Designing an antibody Fv against MafB

Target, bacterial MafB (possibly a single domain of it): MPEKTVVNQPVGLGSTGRTIPNNLNEKLAMEQALSNPAVGRSLDIPMTDSRWPASDGWVKMSQNINGIEIHYLRNTNTGAVDDFKFK

Starting Fv, heavy and light variable domains: VH: QVQLVQSGPEVKKPGASVKVSCKASGYTFTSYAISWVRQAPGQGLEWLGWIIPSNGVRNYAQKFQGRVTMTTDTSTSTASMELRSLRSDDTAVYYCARDPLGLLLALLLGDPDFIDPWGQGTLVTVSS VL: DIQMTQSPVSLSASVGDRVTITCRASQSILDSLNWYQQKPGRAPKLLIYYADNLATGGPSRFSGRGSETEFSLTISSLQPEDFATYYCQQSLGLISTFGQGTKLEIK

Folding the sequences together gives this model.
């Protein structure tokens, strides 16, 4: 069985999109998404980036905060998150 | 009352790894990120990355991508930074600090006690 | 990466002088700029956060100004204990950077 009790998976592999906010609303939205990624929804979009293989449990995630769309990745086996970006 | 206490100095040879730990107290550990900054002798501050203890989100400076790993243990309120494949120019004092990631939110909520919690620094010397 | 350039690199001034140190960002960082003071052998200490907010316990003679790409730290009446190196730091996105530092020496 996969072990999910302690997650020290190596993450921080980079971002595939824009991470620099253009304004205060975007800055606040990213702060919120980073602090609580668990409330996001999964997207039915295949993983194609070898840095985050689907075979390891990576799926695409989304949050919309005050009209700001933020995408990221979540590992369903470990709970790790990575690749935060604006859309 | 907020404190970050770091592990003691390290002497390493080139090619080795080092792990520096940082124990937090006096605040809710999972509510703030921890950043790591180093300072080579006589040089300025260099940011390495940050980690959010509550969810493990982390980002590293490009210069250290692939060589650094940051972790946390929320049960002991401890952050750790491991730097691998050490070179002589990695000789520096390594600091942990409570990351200002939430500074904008704290400012908007009117938090009156904004304290600068840096650890005391950990000298890592890399020499043959 | 967003580059932060401080000016001057060093300066000497007398007690009582008004001193201004500047920091320029290579692109807009909104107001996401901090100032730190570091005395020799000590960890840096936060002075100013989010461009113009004085940190708790900071002396009122310190003030920050600026937005977007141009920022400054001003000491209104220099005191002997202000001998230190000052750093700006941007934290706009997910990656942070420091300026190279400004060493302030008291004449």
């Amino acid at each position: 069985m996969p072990e999910k009790t302690v997650v020290n998976q190596p993450v921080g592999l980079g971002s595939t999109g824009r991470t620099i906010p253009n304004n205060l609303n975007e800055k606040l939205a990213m702060e919120q998404a980073l602090s609580n990624p668990a409330v996001g929804r999964s997207l039915d979009i295949p993983m194609t980036d070898s840095r985050w293989p689907a075979s390891d449990g990576w799926v695409k995630m989304s949050q919309n905060i005050n009209g700001i769309e933020i995408h990221y990745l979540r590992n369903t086996n470990t709970g790790a998150v990575d690749d935060f970006k604006f859309k | 009352q907020v404190q970050l206490v770091q592990s003691g100095p390290e002497v390493k040879k080139p090619g080795a790894s080092v792990k520096v730990s940082c124990k937090a107290s006096g605040y809710t550990f999972t509510s703030y990120a921890i950043s790591w900054v180093r300072q080579a002798p006589g040089q300025g501050l260099e940011w390495l990355g940050w980690i959010i203890p509550s969810n493990g989100v982390r980002n590293y400076a490009q210069k250290f991508q692939g060589r650094v790993t940051m972790t946390t243990d929320t049960s002991t309120s401890t952050a750790s930074m491991e730097l691998r494949s050490l070179r002589s120019d990695d000789t520096a004092v390594y600091y942990c600090a409570r990351d200002p990631l939430g500074l904008l939110l704290a400012l908007l909520l009117g938090d009156p006690d904004f304290i600068d919690p840096w650890g005391q620094g950990t000298l890592v010397t890399v020499s043959s | 990466d967003i580059q932060m350039t401080q000016s001057p690199v060093s300066l000497s001034a007398s007690v009582g002088d008004r001193v201004t140190i500047t920091c320029r960002a290579s692109q807009s960082i909104l107001d996401s700029l901090n100032w730190y003071q570091q005395k020799p052998g000590r960890a840096p200490k936060l002075l100013i956060y989010y461009a113009d907010n004085l940190a708790t316990g900071g002396p009122s003679r310190f003030s920050g100004r600026g937005s977007e790409t141009e920022f400054s730290l001003t000491i209104s009446s220099l005191q002997p204990e202000d001998f230190a190196t000052y750093y700006c730091q941007q934290s706009l996105g997910l990656i942070s950077t420091f300026g190279q530092g400004t060493k302030l020496e008291i004449k």

The site centres on a helical stretch of the target from L24 to A38, flanked by loop residues V11 to G14 and T19 to N23, with V81 and F84 nearby. At the start, heavy CDR-H2 and CDR-H3 gather around target L34, CDR-H3 also covers target L24, K27 and L28, and the light chain meets target T19 to N23 and K27.

Numbering is sequential along each chain, and residues marked heavy or light belong to the Fv. Nothing here is measured: all structures and effects on binding are a model's predictions. Each variant is built on, and compared with, the best design so far, called the parent sequence.

Variant 1. Heavy S54G with heavy L104K is predicted to be very harmful, and no reliable complex emerges. In the parent sequence, heavy S54 in CDR-H2 only grazes target S35, while heavy L104 in CDR-H3 lies against target L24, K27 and L28. A positive charge between two leucines and beside another lysine is the likelier problem, though the changes are not tested separately.

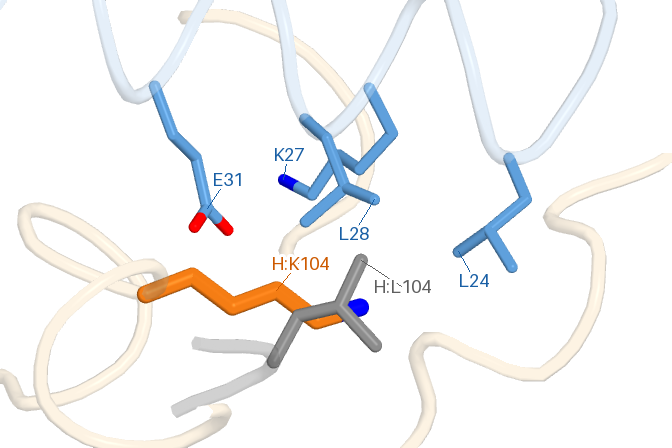
Heavy L104K overlaid on the parent's pose near target L24, K27, L28 and E31, with the old side chain gray, the new one orange and the target blue. Only one of the repeated predictions is pictured each time, with dashes for its possible hydrogen bonds; a bond that most other predictions lack is treated as absent in the text.

Variant 2. Heavy G102N is predicted to be very harmful. The CDR-H3 glycine brushes target E31, and with asparagine there the model cannot place the Fv with confidence. So light a contact explains little, though the polar amide may fail to find hydrogen-bond partners that repay its loss of water.

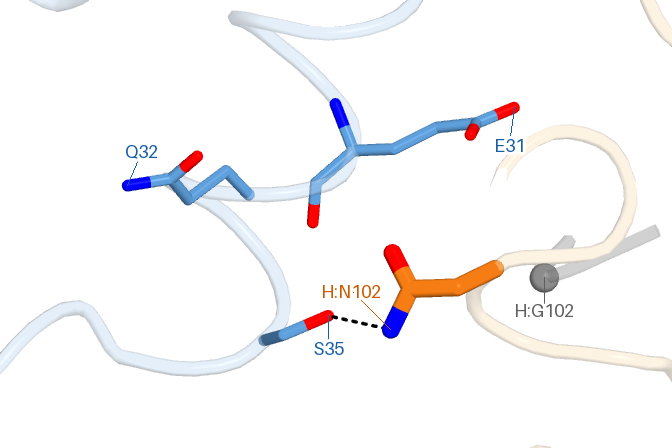
Heavy G102N beside target E31, Q32 and S35.

Variant 3. For light Y50Q, in CDR-L2, the predicted effect is severe harm. The tyrosine makes only marginal contact with target L24, yet glutamine leaves no dependable binding pose. The ring may support neighbouring loops or shield the target leucine in a way that a flexible polar chain cannot.

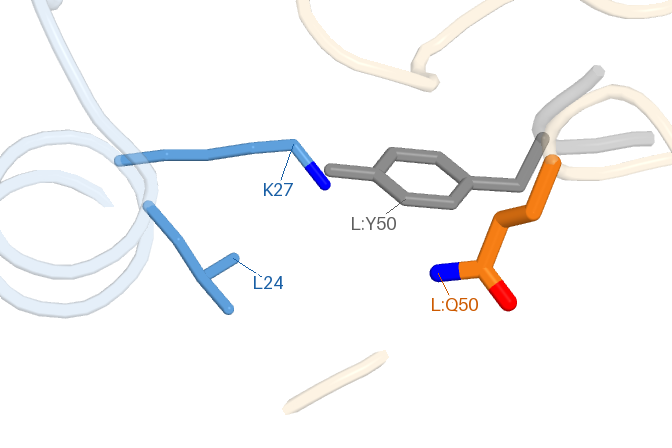
Light Y50Q near target L24 and K27.

Variant 4. Together, heavy R58K and heavy L101S are predicted to be very harmful. Heavy R58 in CDR-H2 rests on target V11, and heavy L101 in CDR-H3 on target L34, but the variant's docking is too uncertain to read. Lysine keeps the charge at heavy 58, whereas serine gives up the hydrophobic bulk at heavy 101.

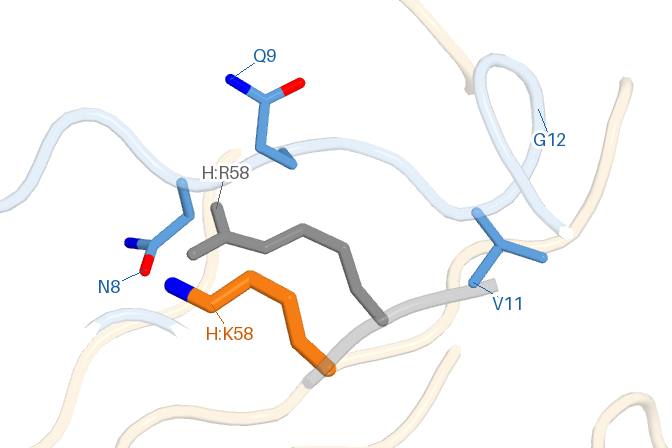
Heavy R58K with target N8, Q9, V11 and G12.

Variant 5. On its own, heavy R58K is predicted to be harmful. Lysine keeps no steady hold on the target where arginine meets V11, and light L94 loses target L34. Arginine's longer reach and flat guanidinium group seem to offer something that charge alone does not. The greater damage in variant 4 suggests that heavy L101S adds a cost of its own.

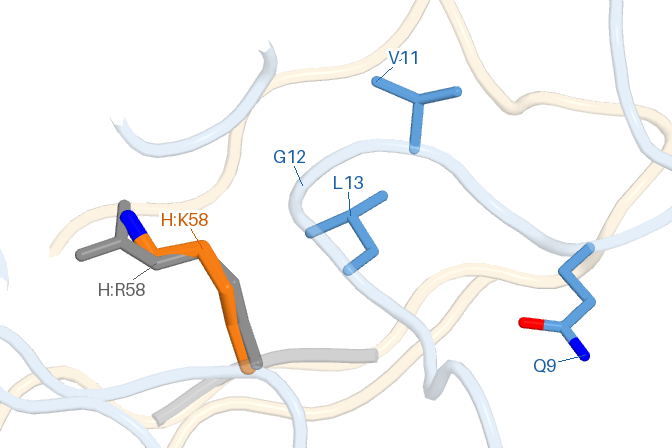
Heavy R58K next to target Q9, V11, G12 and L13.

Variant 6. Pairing heavy N55D with light L94H is predicted to do great harm, leaving no credible pose. Heavy N55 in CDR-H2 hydrogen-bonds to the backbone of target L34 and touches P37, while light L94 in CDR-L3 covers target T19 and L34. Aspartate cannot donate a hydrogen bond as asparagine does, and histidine brings polarity to a hydrophobic contact. Either could be responsible.

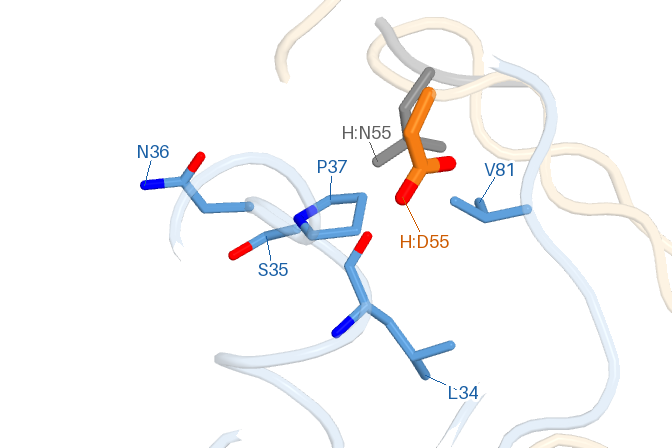
Heavy N55D overlaid on the parent's pose, by target L34, S35, P37 and V81.

Variant 7. Heavy I52L, in CDR-H2, is predicted to be helpful. Leucine actually touches target L34 more lightly than isoleucine does, and light L94 loses that residue, but heavy V57 gains it and heavy L105 reaches target L28. Moving the side-chain branch away from the backbone may let these neighbours settle better. The variant becomes the parent sequence.

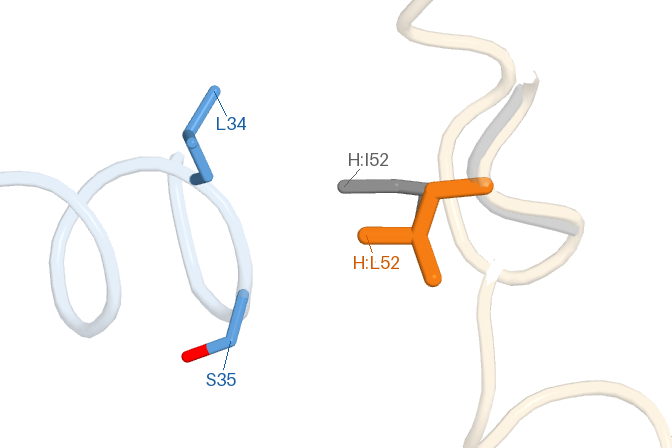
Heavy I52L beside target L34 and S35.

Variant 8. The combination of heavy N55D and light S91H is predicted to be very harmful, and its placement on the target is unresolved. In the parent sequence, heavy N55 bonds to the target L34 backbone and lies on P37 and V81, while the backbone of light S91 in CDR-L3 bonds to target K27. Histidine could crowd that bond. Aspartate at heavy 55 is suspect after two failures, but is never tested alone.

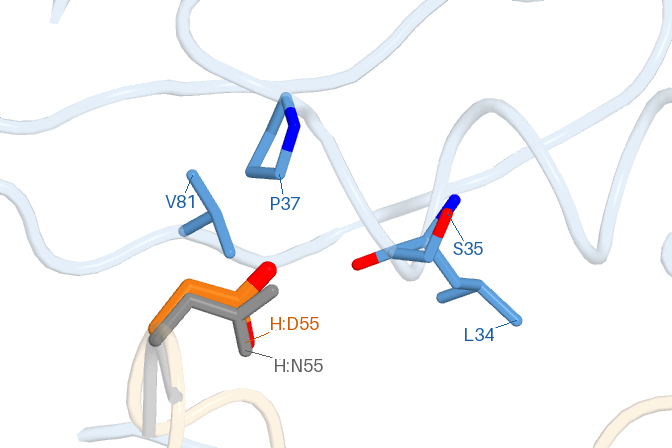
Heavy N55D overlaid on the parent's pose, near target L34, S35, P37 and V81.

Variant 9. Heavy N55F with light Y50F is predicted to be helpful. Heavy F55 gives up the hydrogen bond to target L34 and the contact with V81, and lies across P37 and A38. Light F50 settles on target L24, where tyrosine in the parent sequence only skims K27 and E31. Light L30 also gains target L24, while heavy V57 loses target L34. Both rings plausibly suit these nonpolar surfaces, though the credit cannot be divided. Both changes are carried forward.

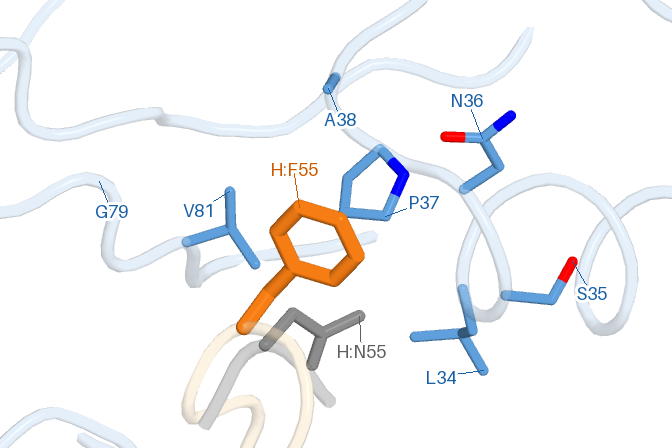
Heavy N55F with target L34, P37, A38 and V81.

Variant 10. Substantial harm is predicted for light L30G. The CDR-L1 leucine covers target N23 and L24, and glycine makes no lasting contact. Removing the side chain probably exposes this edge of the interface and may also loosen the loop.

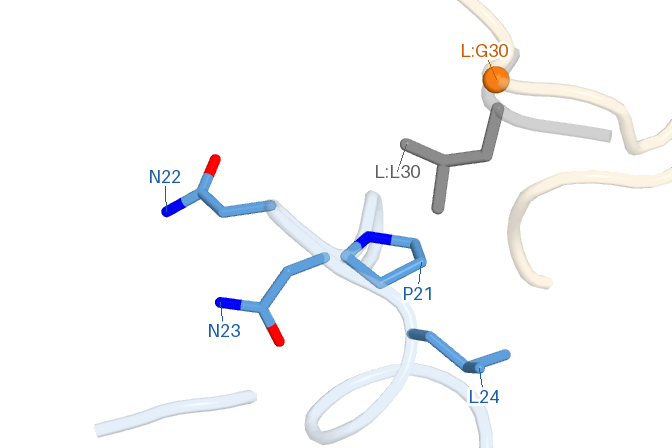
Light L30G facing target P21, N22, N23 and L24.

Variant 11. Reverting heavy F55N while adding heavy L108E is predicted to be harmful. Asparagine regains its bond to the target L34 backbone and keeps P37, but lets go of A38. In CDR-H3, glutamate fails to hold the contact that heavy L108 makes with target L28, as might be expected of a charge facing leucine. The restored bond evidently does not offset the combined losses.

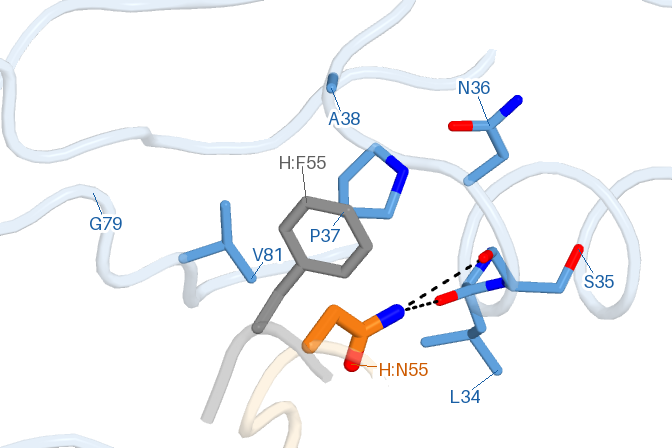
Heavy F55N near target L34, P37, A38 and V81.

Variant 12. Heavy G56N plus heavy L104H is predicted to be very harmful. Heavy G56 in CDR-H2 grazes target V11, and asparagine finds no stable contact. Heavy H104 keeps target K27 and L28 and adds L24, while light L30 loses target L24 and light I2 gains target I20. These exchanges do not account for so large a drop. A polar ring among leucines or strain in the CDR-H2 turn might.

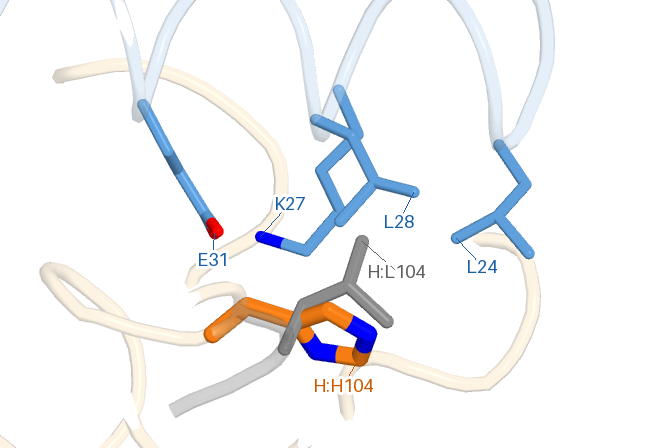
Heavy L104H against target L24, K27, L28 and E31.

Variant 13. Two CDR-L3 changes, light S91Q and light G93T, are predicted to be very harmful together. The backbone bonds from light 91 and L92 to target K27 both disappear, and light L92 leaves target I20. Light 93 moves from skimming target T19 to P21 to skimming K27, M30, E31 and L34. Light L94 gains target L34, but heavy Q65 loses its bond to the target G12 backbone. The larger side chains appear to push the loop out of register.

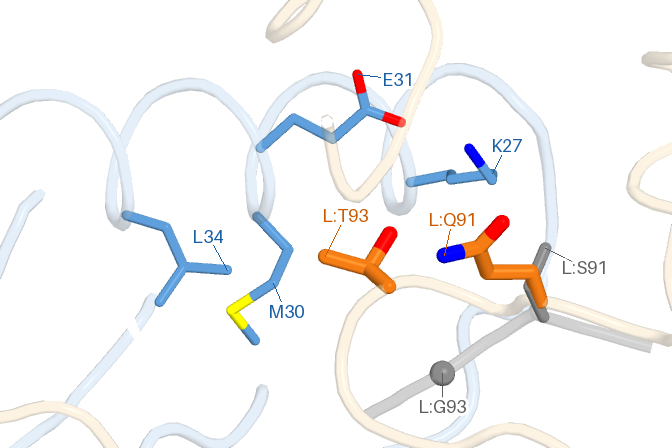
Light G93T and S91Q with target K27, M30, E31 and L34, the old binder overlaid on the new pose.

Variant 14. The prediction for heavy G102L with light L30I is a helpful effect. Heavy 102 trades a backbone bond to target E31 for side-chain packing on E31 and S35, and the backbone of heavy L104 now bonds to E31. Light I30 covers target N23 and L24 as leucine does, and heavy Q65 gains target L13. The contacts point toward heavy L102, which may fill space better than the polar asparagine of variant 2, but neither change is isolated. Both enter the parent sequence.

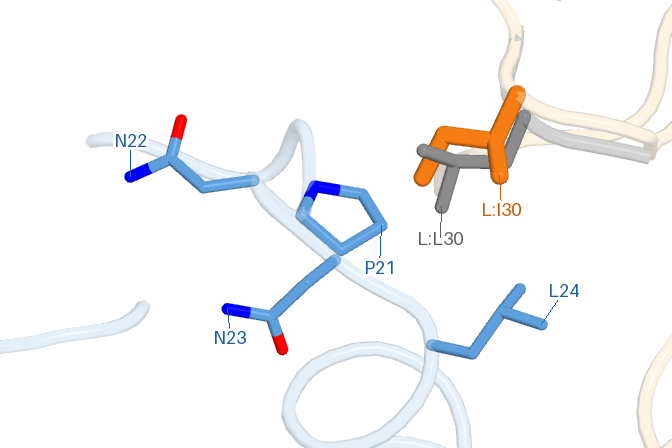
Light L30I alongside target P21, N22, N23 and L24.

Variant 15. Heavy L105G is predicted to be very harmful. This CDR-H3 leucine spans target L28, E31 and Q32, with a backbone bond to E31, and glycine retains none of this. Heavy L101, L102 and L104 also lose target L34, E31 and L24 respectively, which suggests that heavy L105 braces the whole loop against the helix.

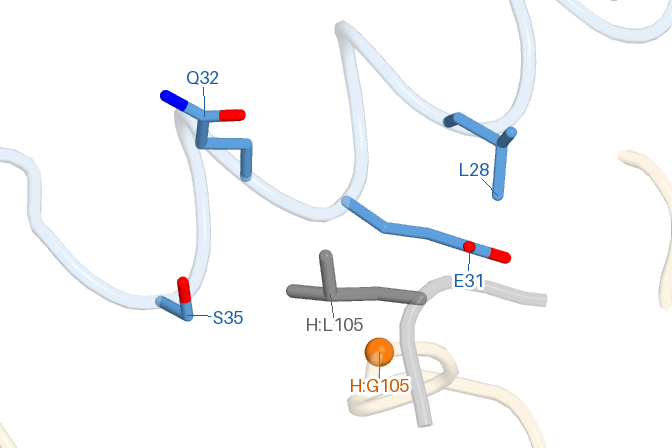
Heavy L105G by target L28, E31, Q32 and S35.

Variant 16. Introducing heavy L105M and light S32L is predicted to be harmful. Methionine preserves the leucine's contacts and backbone bond, and light L32 in CDR-L1 presses on target K27, which serine only brushes. However, heavy L101 loses target L34. Methionine's flexibility or crowding around the target lysine could be the cause, but the contacts do not decide between them.

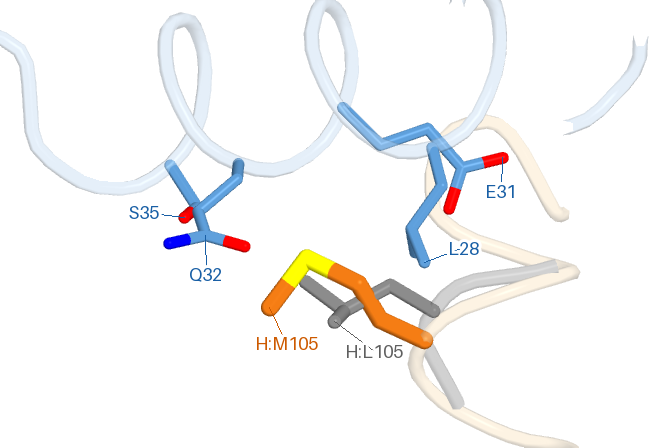
Heavy L105M with target L28, E31, Q32 and S35.

Variant 17. Heavy L101F and heavy L104F are jointly predicted to be very harmful. Heavy F101 still meets target L34. Heavy F104 keeps target L28 and lies on E31, but loses L24, K27 and the backbone bond to E31, while heavy L105 loses target Q32. The rings may be too bulky for a loop that sits so close to the helix.

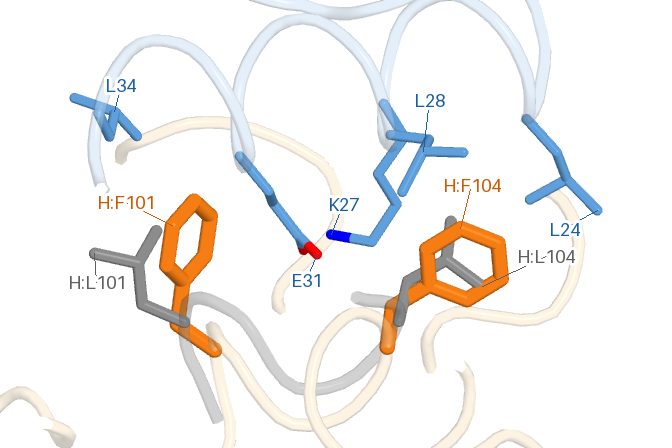
Heavy L104F and L101F near target L24, K27, L28, E31 and L34.

The best design overall is variant 14, which carries heavy I52L, N55F and G102L with light L30I and Y50F. It is predicted to be a large improvement on the start, and its interface is modelled with confidence.

Final sequence: VH: QVQLVQSGPEVKKPGASVKVSCKASGYTFTSYAISWVRQAPGQGLEWLGWILPSFGVRNYAQKFQGRVTMTTDTSTSTASMELRSLRSDDTAVYYCARDPLLLLLALLLGDPDFIDPWGQGTLVTVSS VL: DIQMTQSPVSLSASVGDRVTITCRASQSIIDSLNWYQQKPGRAPKLLIYFADNLATGGPSRFSGRGSETEFSLTISSLQPEDFATYYCQQSLGLISTFGQGTKLEIK

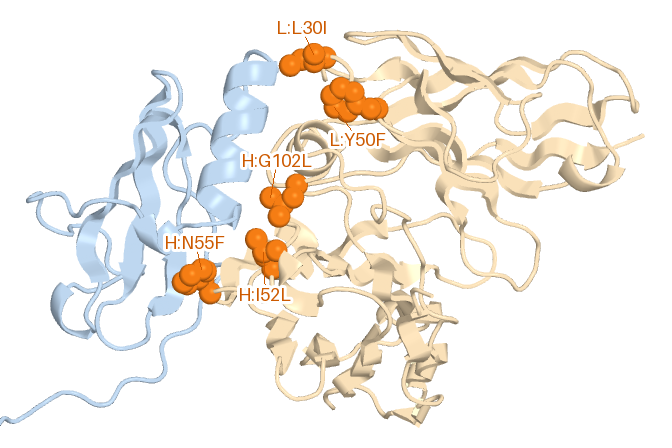
The final complex, with the target pale blue, the binder pale orange and the side chains that differ from the start as orange spheres.

Against this target, the predictions favor broad hydrophobic cover of the helical stretch. Leucines at heavy 101, 102, 104, 105 and 108 supply most of it, reaching from target L24 and L28 to L34 and S35, with heavy L52 and V57 also closing around target L34. Phenylalanine suits heavy 55 over target P37 and A38, and light 50 at target L24, where light 30 needs a branched aliphatic side chain.

The favored polar contacts come largely from backbone: heavy 104 and 105 bond to target E31, and light 91 and 92 to target K27, apparently helped by small residues at light 91 and 93. At the edge, heavy 58 prefers arginine to lysine against target V11, and heavy Q65 bonds to the target G12 backbone.

The clearest things to avoid, each tested alone, are glycine at heavy 105 or light 30, asparagine at heavy 102 and glutamine at light 50. Paired changes also argue, less firmly, against aspartate at heavy 55, polar or charged replacements for the CDR-H3 leucines, and aromatic rings at heavy 101 and 104.